# A walk-through of a minibinder against an Xre/MbcA/ParS-like antitoxin domain

The target is an antitoxin Xre/MbcA/ParS-like toxin-binding domain-containing protein from Alteromonadales, possibly one domain of a longer chain. Antitoxins of this kind neutralize a partner toxin.

Target sequence: MLDEYAVIKAQKILQNWKASSVQIDSILPLGVNETELEERSRLILQIDQALKIMFNNPDNINGFMRMPNHNGTFKGKTPLEVVSSGGLNELIKVLDHLKEGLFIK

The binder is an 84-residue minibinder.

Starting design: MIESLDELIKFLKELQEKSKKEGKPLYASMLSELIQKLEKFKKRAEKSGKGEKVSKFFEKNRSKFRKQPLILFPYFKIFSKILQ

A model of the two together, with the target as the first chain:
Amino acid sequence: MLDEYAVIKAQKILQNWKASSVQIDSILPLGVNETELEERSRLILQIDQALKIMFNNPDNINGFMRMPNHNGTFKGKTPLEVVSSGGLNELIKVLDHLKEGLFIK
Amino acid sequence: MIESLDELIKFLKELQEKSKKEGKPLYASMLSELIQKLEKFKKRAEKSGKGEKVSKFFEKNRSKFRKQPLILFPYFKIFSKILQ
């Protein structure tokens, strides 16, 4: 059963990141099966949650996704560009990167 | 007196000003929040009497934090542990 609320929240988060309509269609395509759509939505919500742990200022929370990142995962691209190009796997990579920072080994 | 932390804050303020001049307002905004968090931590560290421990921590990590300042944001979750 598709959690329509999660999809709507994920769409709002993408808008807060200032993703273009083309980028939103790439990151959260409504035409994929319901299981994948739900997984993508959940990953977007988790990325947003991780950002809110790191930053207090909403401009910085959302702006992180638009800032070029020279870490090996991003190679000078913005996190938003990375997730726009790859879909599910790139969402996982961005979330894993944020989790590494949140839980310093 | 927490010299290594003071040096880092000064470096970040200079970097923030450079970022504004280079047309990087988002990075400057993130540095501003980072500086505010570090200044609040500094005040707590001075009151705790753990200044030497804090100074050693920032000296040990000096190069890392100067190369990638935004990695400091996650550390605030563990900074209270340093003061205990």
């Amino acid at each position: 059963m598709l959690d329509e609320y999660a999809v709507i929240k994920a769409q709002k988060i993408l808008q807060n990141w200032k993703a273009s309509s083309v980028q939103i269609d790439s990151i959260l395509p409504l035409g994929v099966n319901e299981t994948e759509l739900e997984e993508r939505s959940r990953l977007i919500l988790q990325i947003d949650q991780a950002l809110k742990i790191m930053f207090n200022n909403p401009d910085n929370i959302n702006g992180f996704m638009r800032m070029p990142n020279h870490n090996g995962t991003f190679k000078g691209k913005t996190p938003l560009e990375v997730v726009s190009s790859g879909g599910l796997n790139e969402l996982i990579k961005v979330l894993d990167h944020l989790k590494e920072g949140l839980f310093i080994k | 007196m927490i010299e290594s932390l003071d040096e880092l804050i000064k470096f970040l303020k200079e970097l923030q000003e450079k970022s504004k001049k280079e047309g990087k307002p988002l990075y400057a905004s993130m540095l501003s929040e980072l500086i505010q968090k570090l200044e609040k931590f500094k005040k707590r560290a001075e009151k705790s009497g753990k200044g030497e421990k804090v100074s050693k921590f920032f000296e040990k990590n000096r190069s890392k934090f100067r190369k990638q300042p935004l990695i400091l944001f996650p550390y605030f979750k563990i900074f209270s542990k340093i003061l205990q």

The target site combines helix residues (Met54, Asp59, Asn60, Gly63, Phe64, His97, Leu98, Gly101, Leu102) with loop residues (Phe55, Asn56, Asn57, Met67, Phe103). It is largely greasy, with a polar edge of asparagines. The binder meets it with its helices 2 and 4.

Every structure and every effect on binding described here is computed, not measured at the bench. Each trial starts from the reference, the best design so far, and its swaps are carried forward only if the prediction improves.

## Trial 1: positions 26, 27 and 73

The swaps are p.Leu26Phe, p.Tyr27Phe and p.Phe73Leu. In the reference, binder Leu26 rests against target Gly63, Tyr27 against Met67, and Phe73 against Met54 and Phe55.

Regarding the target, the triple variant is predicted to be a far worse binder than the reference, which stays. The model settles on no reliable placement, so new contacts cannot be read. All three swaps keep greasy side chains but change their shape; which one hurts is unresolved.

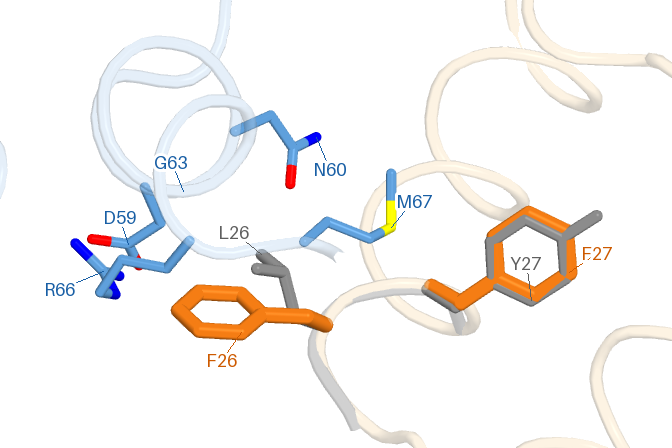
Binder swaps p.Leu26Phe and p.Tyr27Phe, laid onto the earlier pose, with the old side chains gray, the new ones orange and target residues blue, including Gly63 and Met67. These views use one predicted model apiece and draw its polar contacts as dashes; a bond that most other predictions lack is treated as absent in the text.

## Trial 2: positions 30, 75 and 77

The swaps are p.Met30Lys, p.Tyr75Lys and p.Lys77Ser. Binder Met30, on helix 2, nestles among target Phe55, Asn60, Phe64 and Met67. Tyr75 and Lys77, on helix 4, have no steady contact.

Relative to the reference, this set seems, in the model, to strongly disfavor complex formation, so it is dropped. No trustworthy pose emerges. A likely contributor is Lys30, which would bring a positive charge into a mostly greasy pocket.

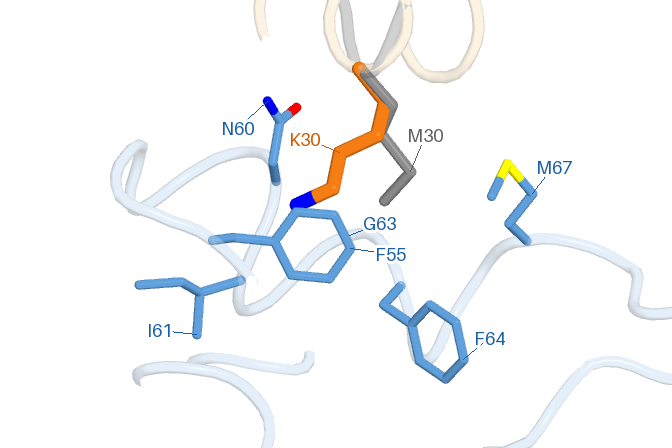
Binder swap p.Met30Lys, laid onto the earlier pose, near target Phe55, Asn60, Phe64 and Met67.

## Trial 3: positions 33, 37 and 78

The swaps are p.Glu33Lys, p.Lys37Tyr and p.Ile78Leu. Binder Glu33 lies against target Phe55 and Asn56, and its side chain hydrogen-bonds to the backbone of Asn56 and to Asn60. Lys37 only grazes Met54 and Asn56; Ile78 has no steady contact.

If you make these swaps in this binder, predicted binding to the target falls sharply, and the reference stands. The interface cannot be modelled with confidence. Reversing the charge at 33, where the hydrogen bonds cluster, is a plausible cause, though not an isolated one.

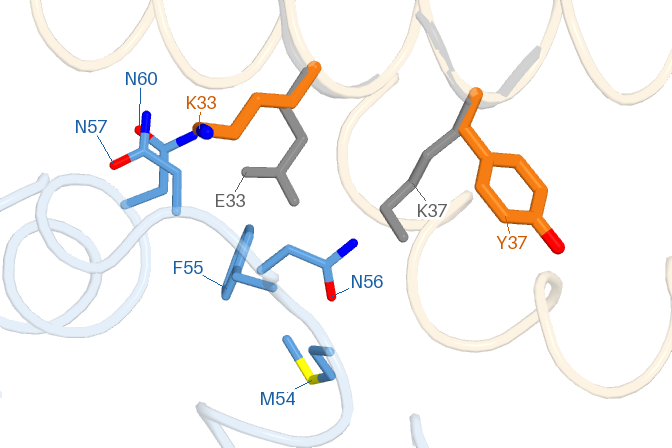
Binder swaps p.Glu33Lys and p.Lys37Tyr, laid onto the earlier pose, near target Met54, Phe55, Asn56 and Asn60.

## Trial 4: positions 26, 70 and 77

The swaps are p.Leu26Ala, p.Leu70Gln and p.Lys77Arg. Leu26 touches target Gly63, and Leu70, on helix 4, touches Met67. Lys77 has no steady contact.

Regarding the target, this variant is predicted to be a much poorer binder than the reference, which is kept. The model gives no dependable contacts. Ala26 is smaller and Gln70 more polar than the leucines they replace, so lost greasy contact may be to blame.

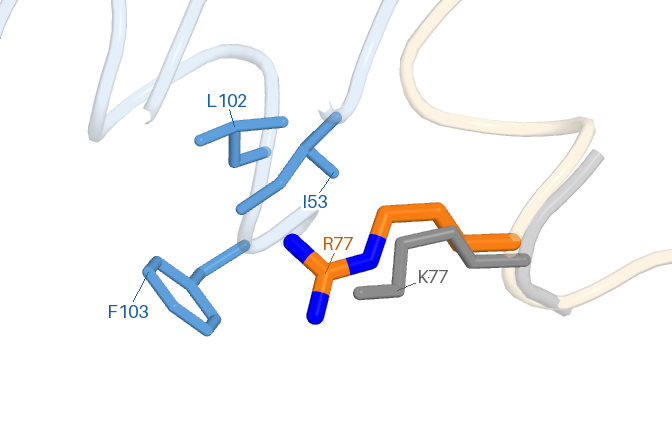
Binder swap p.Lys77Arg, laid onto the earlier pose, near target Ile53, Leu102 and Phe103.

## Trial 5: positions 26, 30 and 37

The swaps are p.Leu26Phe, p.Met30Gln and p.Lys37Arg. Leu26 sits on target Gly63, Met30 fills the space between Phe55, Asn60, Phe64 and Met67, and Lys37 makes slight contact with Met54 and Asn56.

Relative to the reference, the set seems, by prediction, to disfavor complex formation; the loss is plain, and the swaps are not kept. The pose is again uncertain. Gln30 puts a polar group among greasy neighbors, which may explain part of the loss.

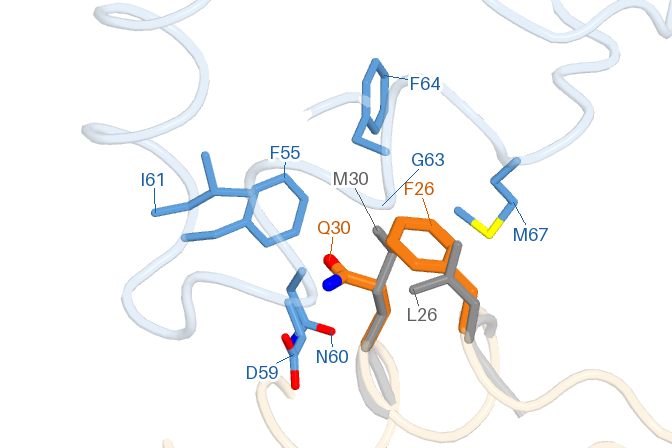
Binder swaps p.Leu26Phe and p.Met30Gln, laid onto the earlier pose, near target Phe55, Gly63, Phe64 and Met67.

## Trial 6: position 26

This trial makes one swap, p.Leu26Asp, at the helix 2 residue that rests on target Gly63.

If you make p.Leu26Asp in this binder, predicted binding to the target drops steeply, and the reference is unchanged. No reliable pose remains. With nothing else altered, the loss belongs to this swap: a short, charged side chain probably cannot replace leucine's greasy contact.

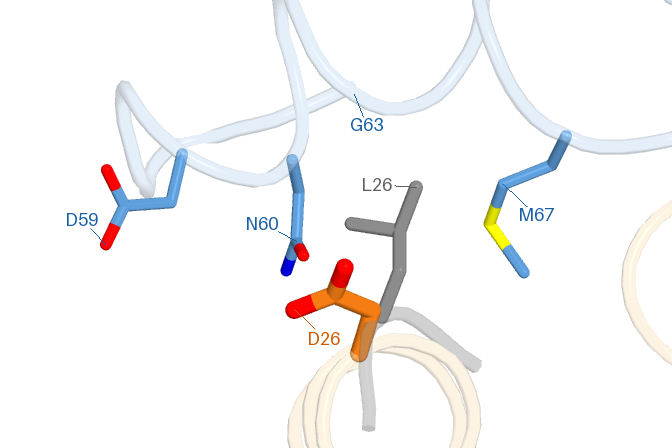
Binder swap p.Leu26Asp near target Asp59, Asn60, Gly63 and Met67.

## Trial 7: positions 29, 33 and 77

The swaps are p.Ser29Arg, p.Glu33Asn and p.Lys77Met. Binder Ser29 hydrogen-bonds to target Asn60 through both its backbone and its side chain. Glu33 touches Phe55 and Asn56 and hydrogen-bonds to the Asn56 backbone and to Asn60. Lys77 has no steady contact.

Regarding the target, the variant is predicted to be a far weaker binder than the reference, which remains. The new contacts are too uncertain to read. Arg29 is much bulkier than serine, and Asn33 is shorter than glutamate and uncharged; either could disturb the polar contacts.

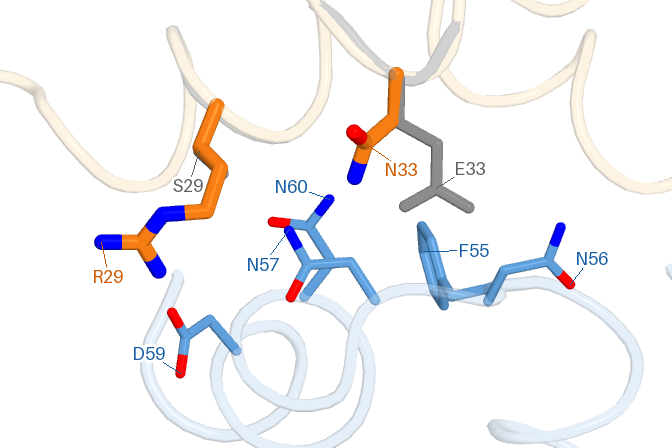
Binder swaps p.Glu33Asn and p.Ser29Arg, laid onto the earlier pose, near target Phe55, Asn56 and Asn60.

## Trial 8: positions 27, 33 and 77

The swaps are p.Tyr27Phe, p.Glu33Gln and p.Lys77Ile. Tyr27 lies against target Met67. Glu33 keeps the contacts with Phe55, Asn56 and Asn60 described above, and Lys77 is free of steady contact.

Relative to the reference, the set seems, in the model, to disfavor complex formation heavily, and it is discarded. No pose can be trusted. Gln33 is about as long as glutamate but neutral, so the missing charge may matter, though the other swaps could share the blame.

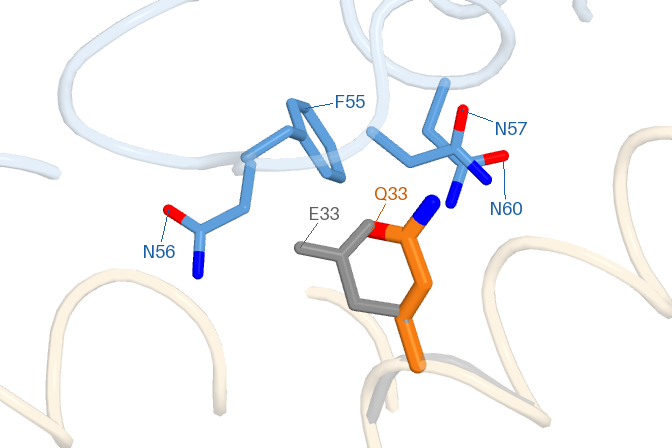
Binder swap p.Glu33Gln, laid onto the earlier pose, near target Phe55, Asn56, Asn57 and Asn60.

## Trial 9: position 32

The single swap is p.Ser32Glu, on helix 2. Ser32 has no steady contact with the target.

If you make p.Ser32Glu in this binder, predicted binding to the target stays about where it was, so the reference is not replaced. Glu32 also makes no steady contact, which fits the flat result. Binder Leu70 does lose its touch on target Met67, at no evident cost.

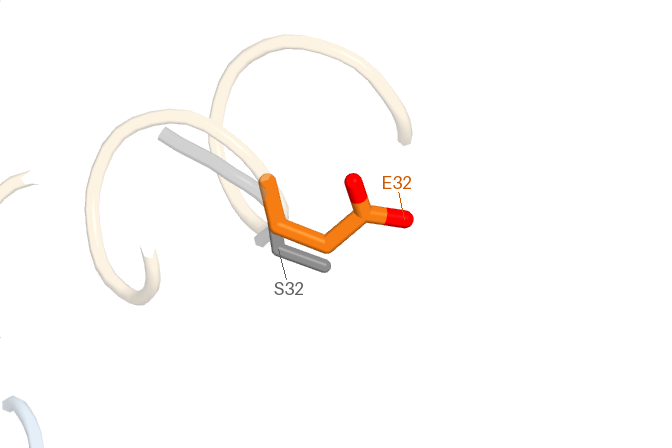
Binder swap p.Ser32Glu, with no target residue close enough to be drawn.

## Trial 10: position 30

The single swap is p.Met30Phe. Met30 contacts target Phe55, Asn60, Phe64 and Met67.

Regarding the target, the p.Met30Phe variant is predicted to be a far better binder than the reference, and it becomes the new reference. Phe30 keeps all four contacts and adds Gly63 and Ile104, while Leu70 no longer reaches Met67. A broad aromatic ring probably covers this greasy pocket better than methionine's thin chain.

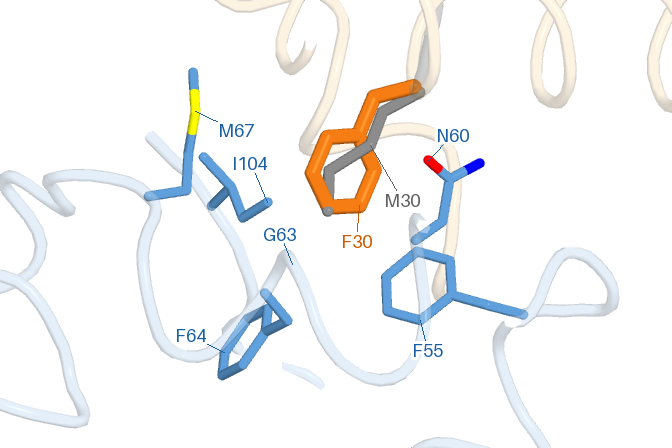
Binder swap p.Met30Phe near target Phe55, Gly63, Phe64, Met67 and Ile104.

## Trial 11: position 77

The single swap is p.Lys77Pro, on helix 4. Lys77 has no steady target contact.

Relative to the reference, p.Lys77Pro seems, by prediction, to disfavor complex formation, a plain loss, so Lys77 stays. Pro77 makes no steady contact either, although Ile78 now reaches target Phe103. Proline fits poorly within a helix, so the harm may come through the binder's own shape.

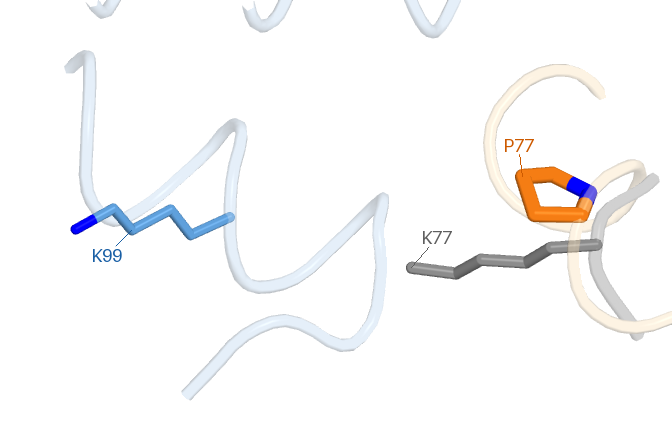
Binder swap p.Lys77Pro near target Lys99.

## Trial 12: positions 10, 68 and 75

The swaps are p.Lys10Glu, p.Gln68Asp and p.Tyr75Ser. Lys10, on helix 1, and Tyr75, on helix 4, have no steady contact; Gln68, in a loop, lies against target Lys105.

If you make these swaps in this binder, predicted binding to the target falls a long way, and the reference holds. The model finds no dependable pose, and the earlier contacts do not explain so large a drop.

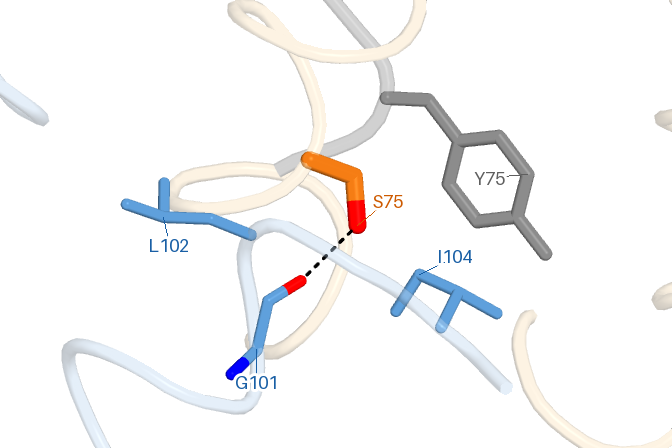
Binder swap p.Tyr75Ser near target Gly101, Leu102 and Ile104.

## Trial 13: position 73

The single swap is p.Phe73Met. Phe73, on helix 4, rests against target Met54 and Phe55.

Regarding the target, the p.Phe73Met variant is predicted to be a far worse binder than the reference, which is retained. The pose is unreliable. Methionine is greasy but has no ring, suggesting that grease alone is not enough here.

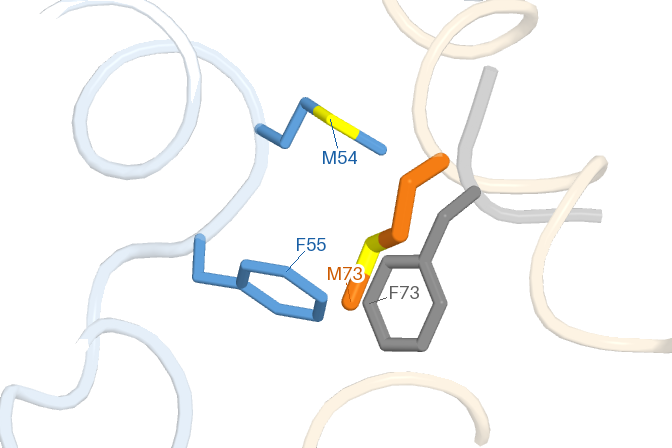
Binder swap p.Phe73Met near target Met54 and Phe55.

## Trial 14: positions 26, 27 and 70

The swaps are p.Leu26Arg, p.Tyr27His and p.Leu70Phe. In the current reference, Leu26 touches target Gly63 and Met67, Tyr27 touches Met67, and Leu70 touches Ile104.

Relative to the reference, this set seems, in the model, to disfavor complex formation strongly, and it is rejected. Here the contacts are readable. Arg26 keeps both neighbors and gains hydrogen bonds to the Asp59 backbone and to Asn60, but lies close to target Arg66. His27 and Phe70 keep their partners, while Phe30 loses Gly63. Repulsion between the two arginines may outweigh the added bonds.

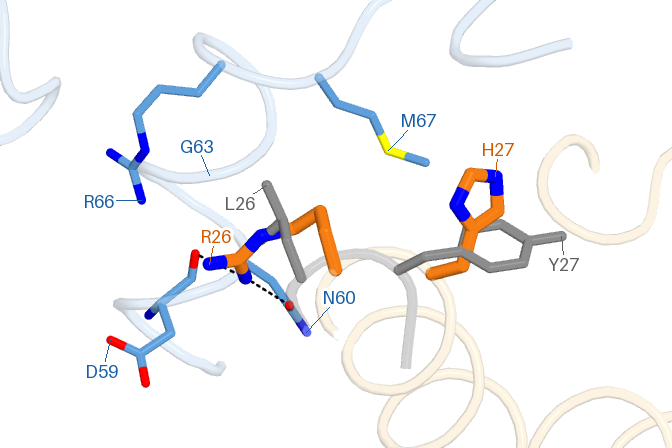
Binder swaps p.Leu26Arg and p.Tyr27His near target Asp59, Asn60, Gly63, Arg66 and Met67.

## Trial 15: positions 26, 33 and 73

The swaps are p.Leu26Met, p.Glu33Asp and p.Phe73Ile. Leu26 meets target Gly63 and Met67, and Phe73 meets Met54 and Phe55. Glu33 touches Phe55 and Asn56 and hydrogen-bonds to the backbones of Asn56 and Asn57 and to Asn60.

If you make these swaps in this binder, predicted binding to the target goes down sharply, and none is kept. No firm pose results. Asp33 keeps the charge on a shorter side chain, so reach may matter, but the trial cannot separate the three.

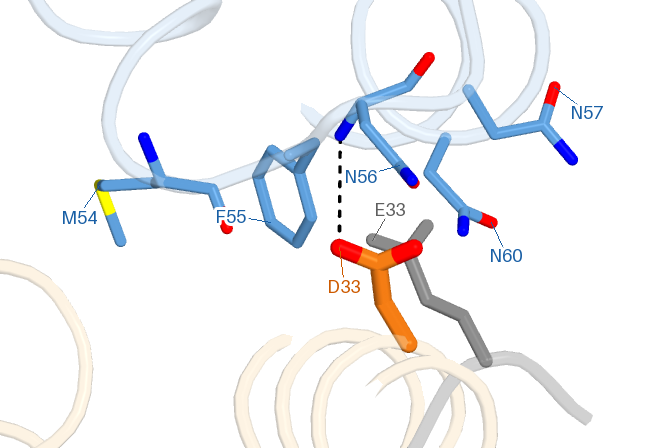
Binder swap p.Glu33Asp near target Phe55, Asn56, Asn57 and Asn60.

## Trial 16: positions 30, 70 and 73

The swaps are p.Phe30Asn, p.Leu70Ser and p.Phe73Tyr. Phe30 covers target Phe55, Asn60, Gly63, Phe64, Met67 and Ile104; Leu70 touches Ile104, and Phe73 touches Met54 and Phe55.

Regarding the target, this variant is predicted to bind far less well than the reference, which survives. Its contacts cannot be resolved. Asn30 and Ser70 are small and polar where greasy side chains stood, a likely but shared cause.

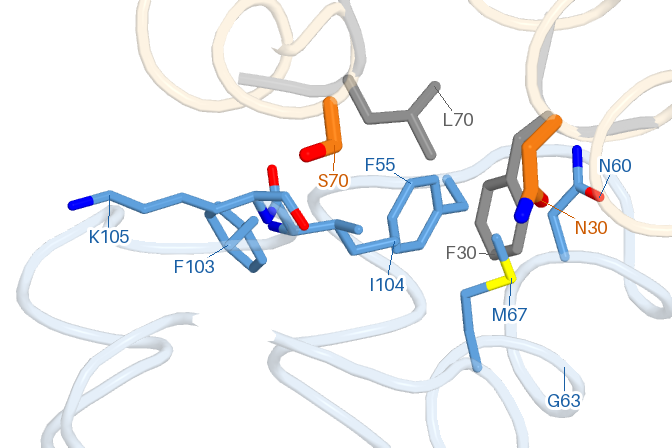
Binder swaps p.Phe30Asn and p.Leu70Ser, laid onto the earlier pose, near target Phe55, Gly63, Met67 and Ile104.

## Trial 17: position 73

The single swap is p.Phe73Leu, again at the residue facing target Met54 and Phe55.

Relative to the reference, p.Phe73Leu seems, by prediction, to disfavor complex formation by a wide margin, so Phe73 stays. The pose is not dependable. Leucine, like methionine, is greasy but lacks the aromatic ring, the probable shortfall.

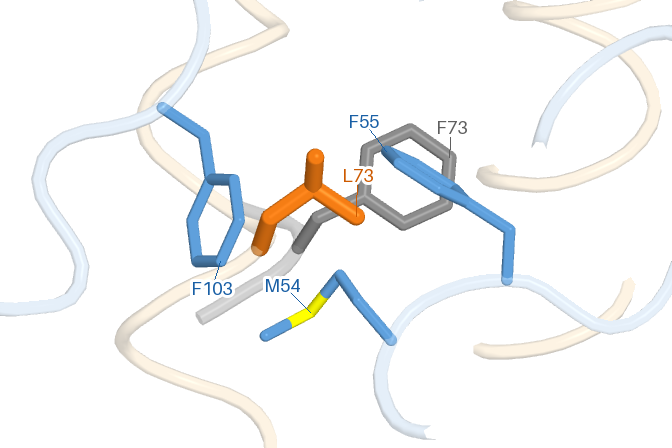
Binder swap p.Phe73Leu, laid onto the earlier pose, near target Met54, Phe55 and Phe103.

## Trial 18: positions 16, 74 and 81

The swaps are p.Gln16Lys, p.Pro74Tyr and p.Lys81Glu. Pro74, on helix 4, touches target Met54, Gly101 and Phe103. Gln16, on helix 1, and Lys81, on helix 4, have no steady contact.

If you make these swaps in this binder, predicted binding to the target goes up plainly, and all three enter the reference. Tyr74 keeps Met54 and Gly101, and adds contact with and a hydrogen bond to His97. It gives up Phe103, which Lys77 and Ile78 now touch. Lys16 and Glu81 still touch nothing steadily. Tyrosine's ring and hydroxyl suit this mixed spot, but the gain is not isolated to it.

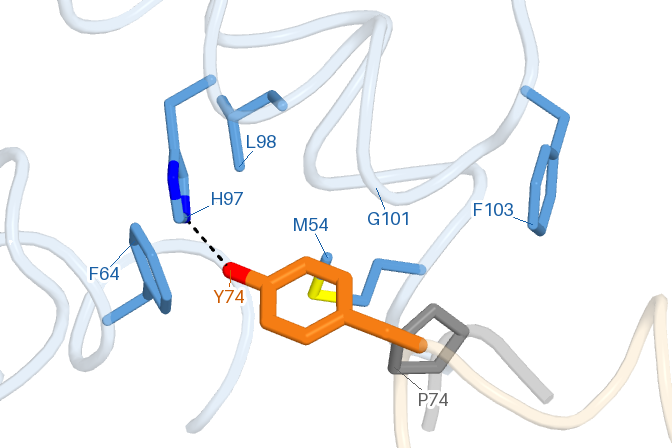
Binder swap p.Pro74Tyr near target Met54, His97, Gly101 and Phe103.

## The overall best design

The best design is the reference after trial 18: the start plus p.Met30Phe, p.Gln16Lys, p.Pro74Tyr and p.Lys81Glu. Its predicted binding is far better than the start's.

Final design: MIESLDELIKFLKELKEKSKKEGKPLYASFLSELIQKLEKFKKRAEKSGKGEKVSKFFEKNRSKFRKQPLILFYYFKIFSEILQ

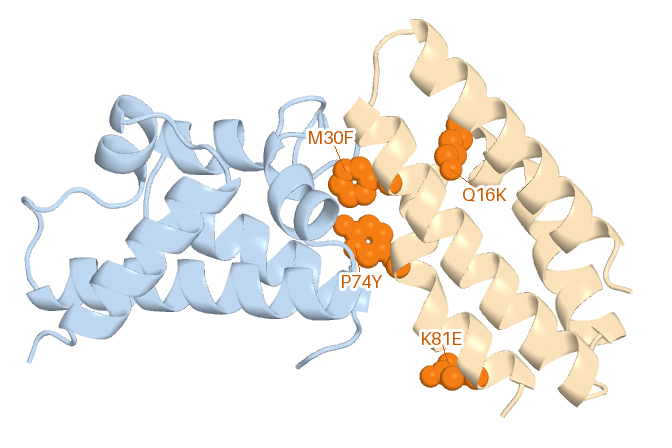
The whole final complex, with the target pale blue, the binder pale orange and the side chains that differ from the start shown as orange spheres.

## What this target wants from a binder

The predictions favor a greasy, aromatic face flanked by precise polar contacts. The clearest positions are those tested alone. At 30, phenylalanine outdoes methionine against target Phe55, Gly63, Phe64 and Met67; lysine, glutamine and asparagine appear only in losing sets. At 73, keep phenylalanine against Met54 and Phe55, since methionine and leucine each fail alone. At 26, leucine is favored beside Gly63 and Met67: aspartate fails alone, and every other replacement sits in a losing set.

Other advice is more tentative. Glu33 serves the asparagine edge, and lysine, asparagine, glutamine and aspartate all lose there, though always in company. Ser29 also bonds to Asn60, so a small polar residue looks sensible. Tyr27 touches Met67, but its replacements were never tested alone. Tyr74 is promising for its contact with His97, with credit shared among three swaps.

The predictions advise against charge or polarity in the greasy center, and against proline at 77 in helix 4. Position 32, away from the target, tolerates glutamate but gains nothing from it.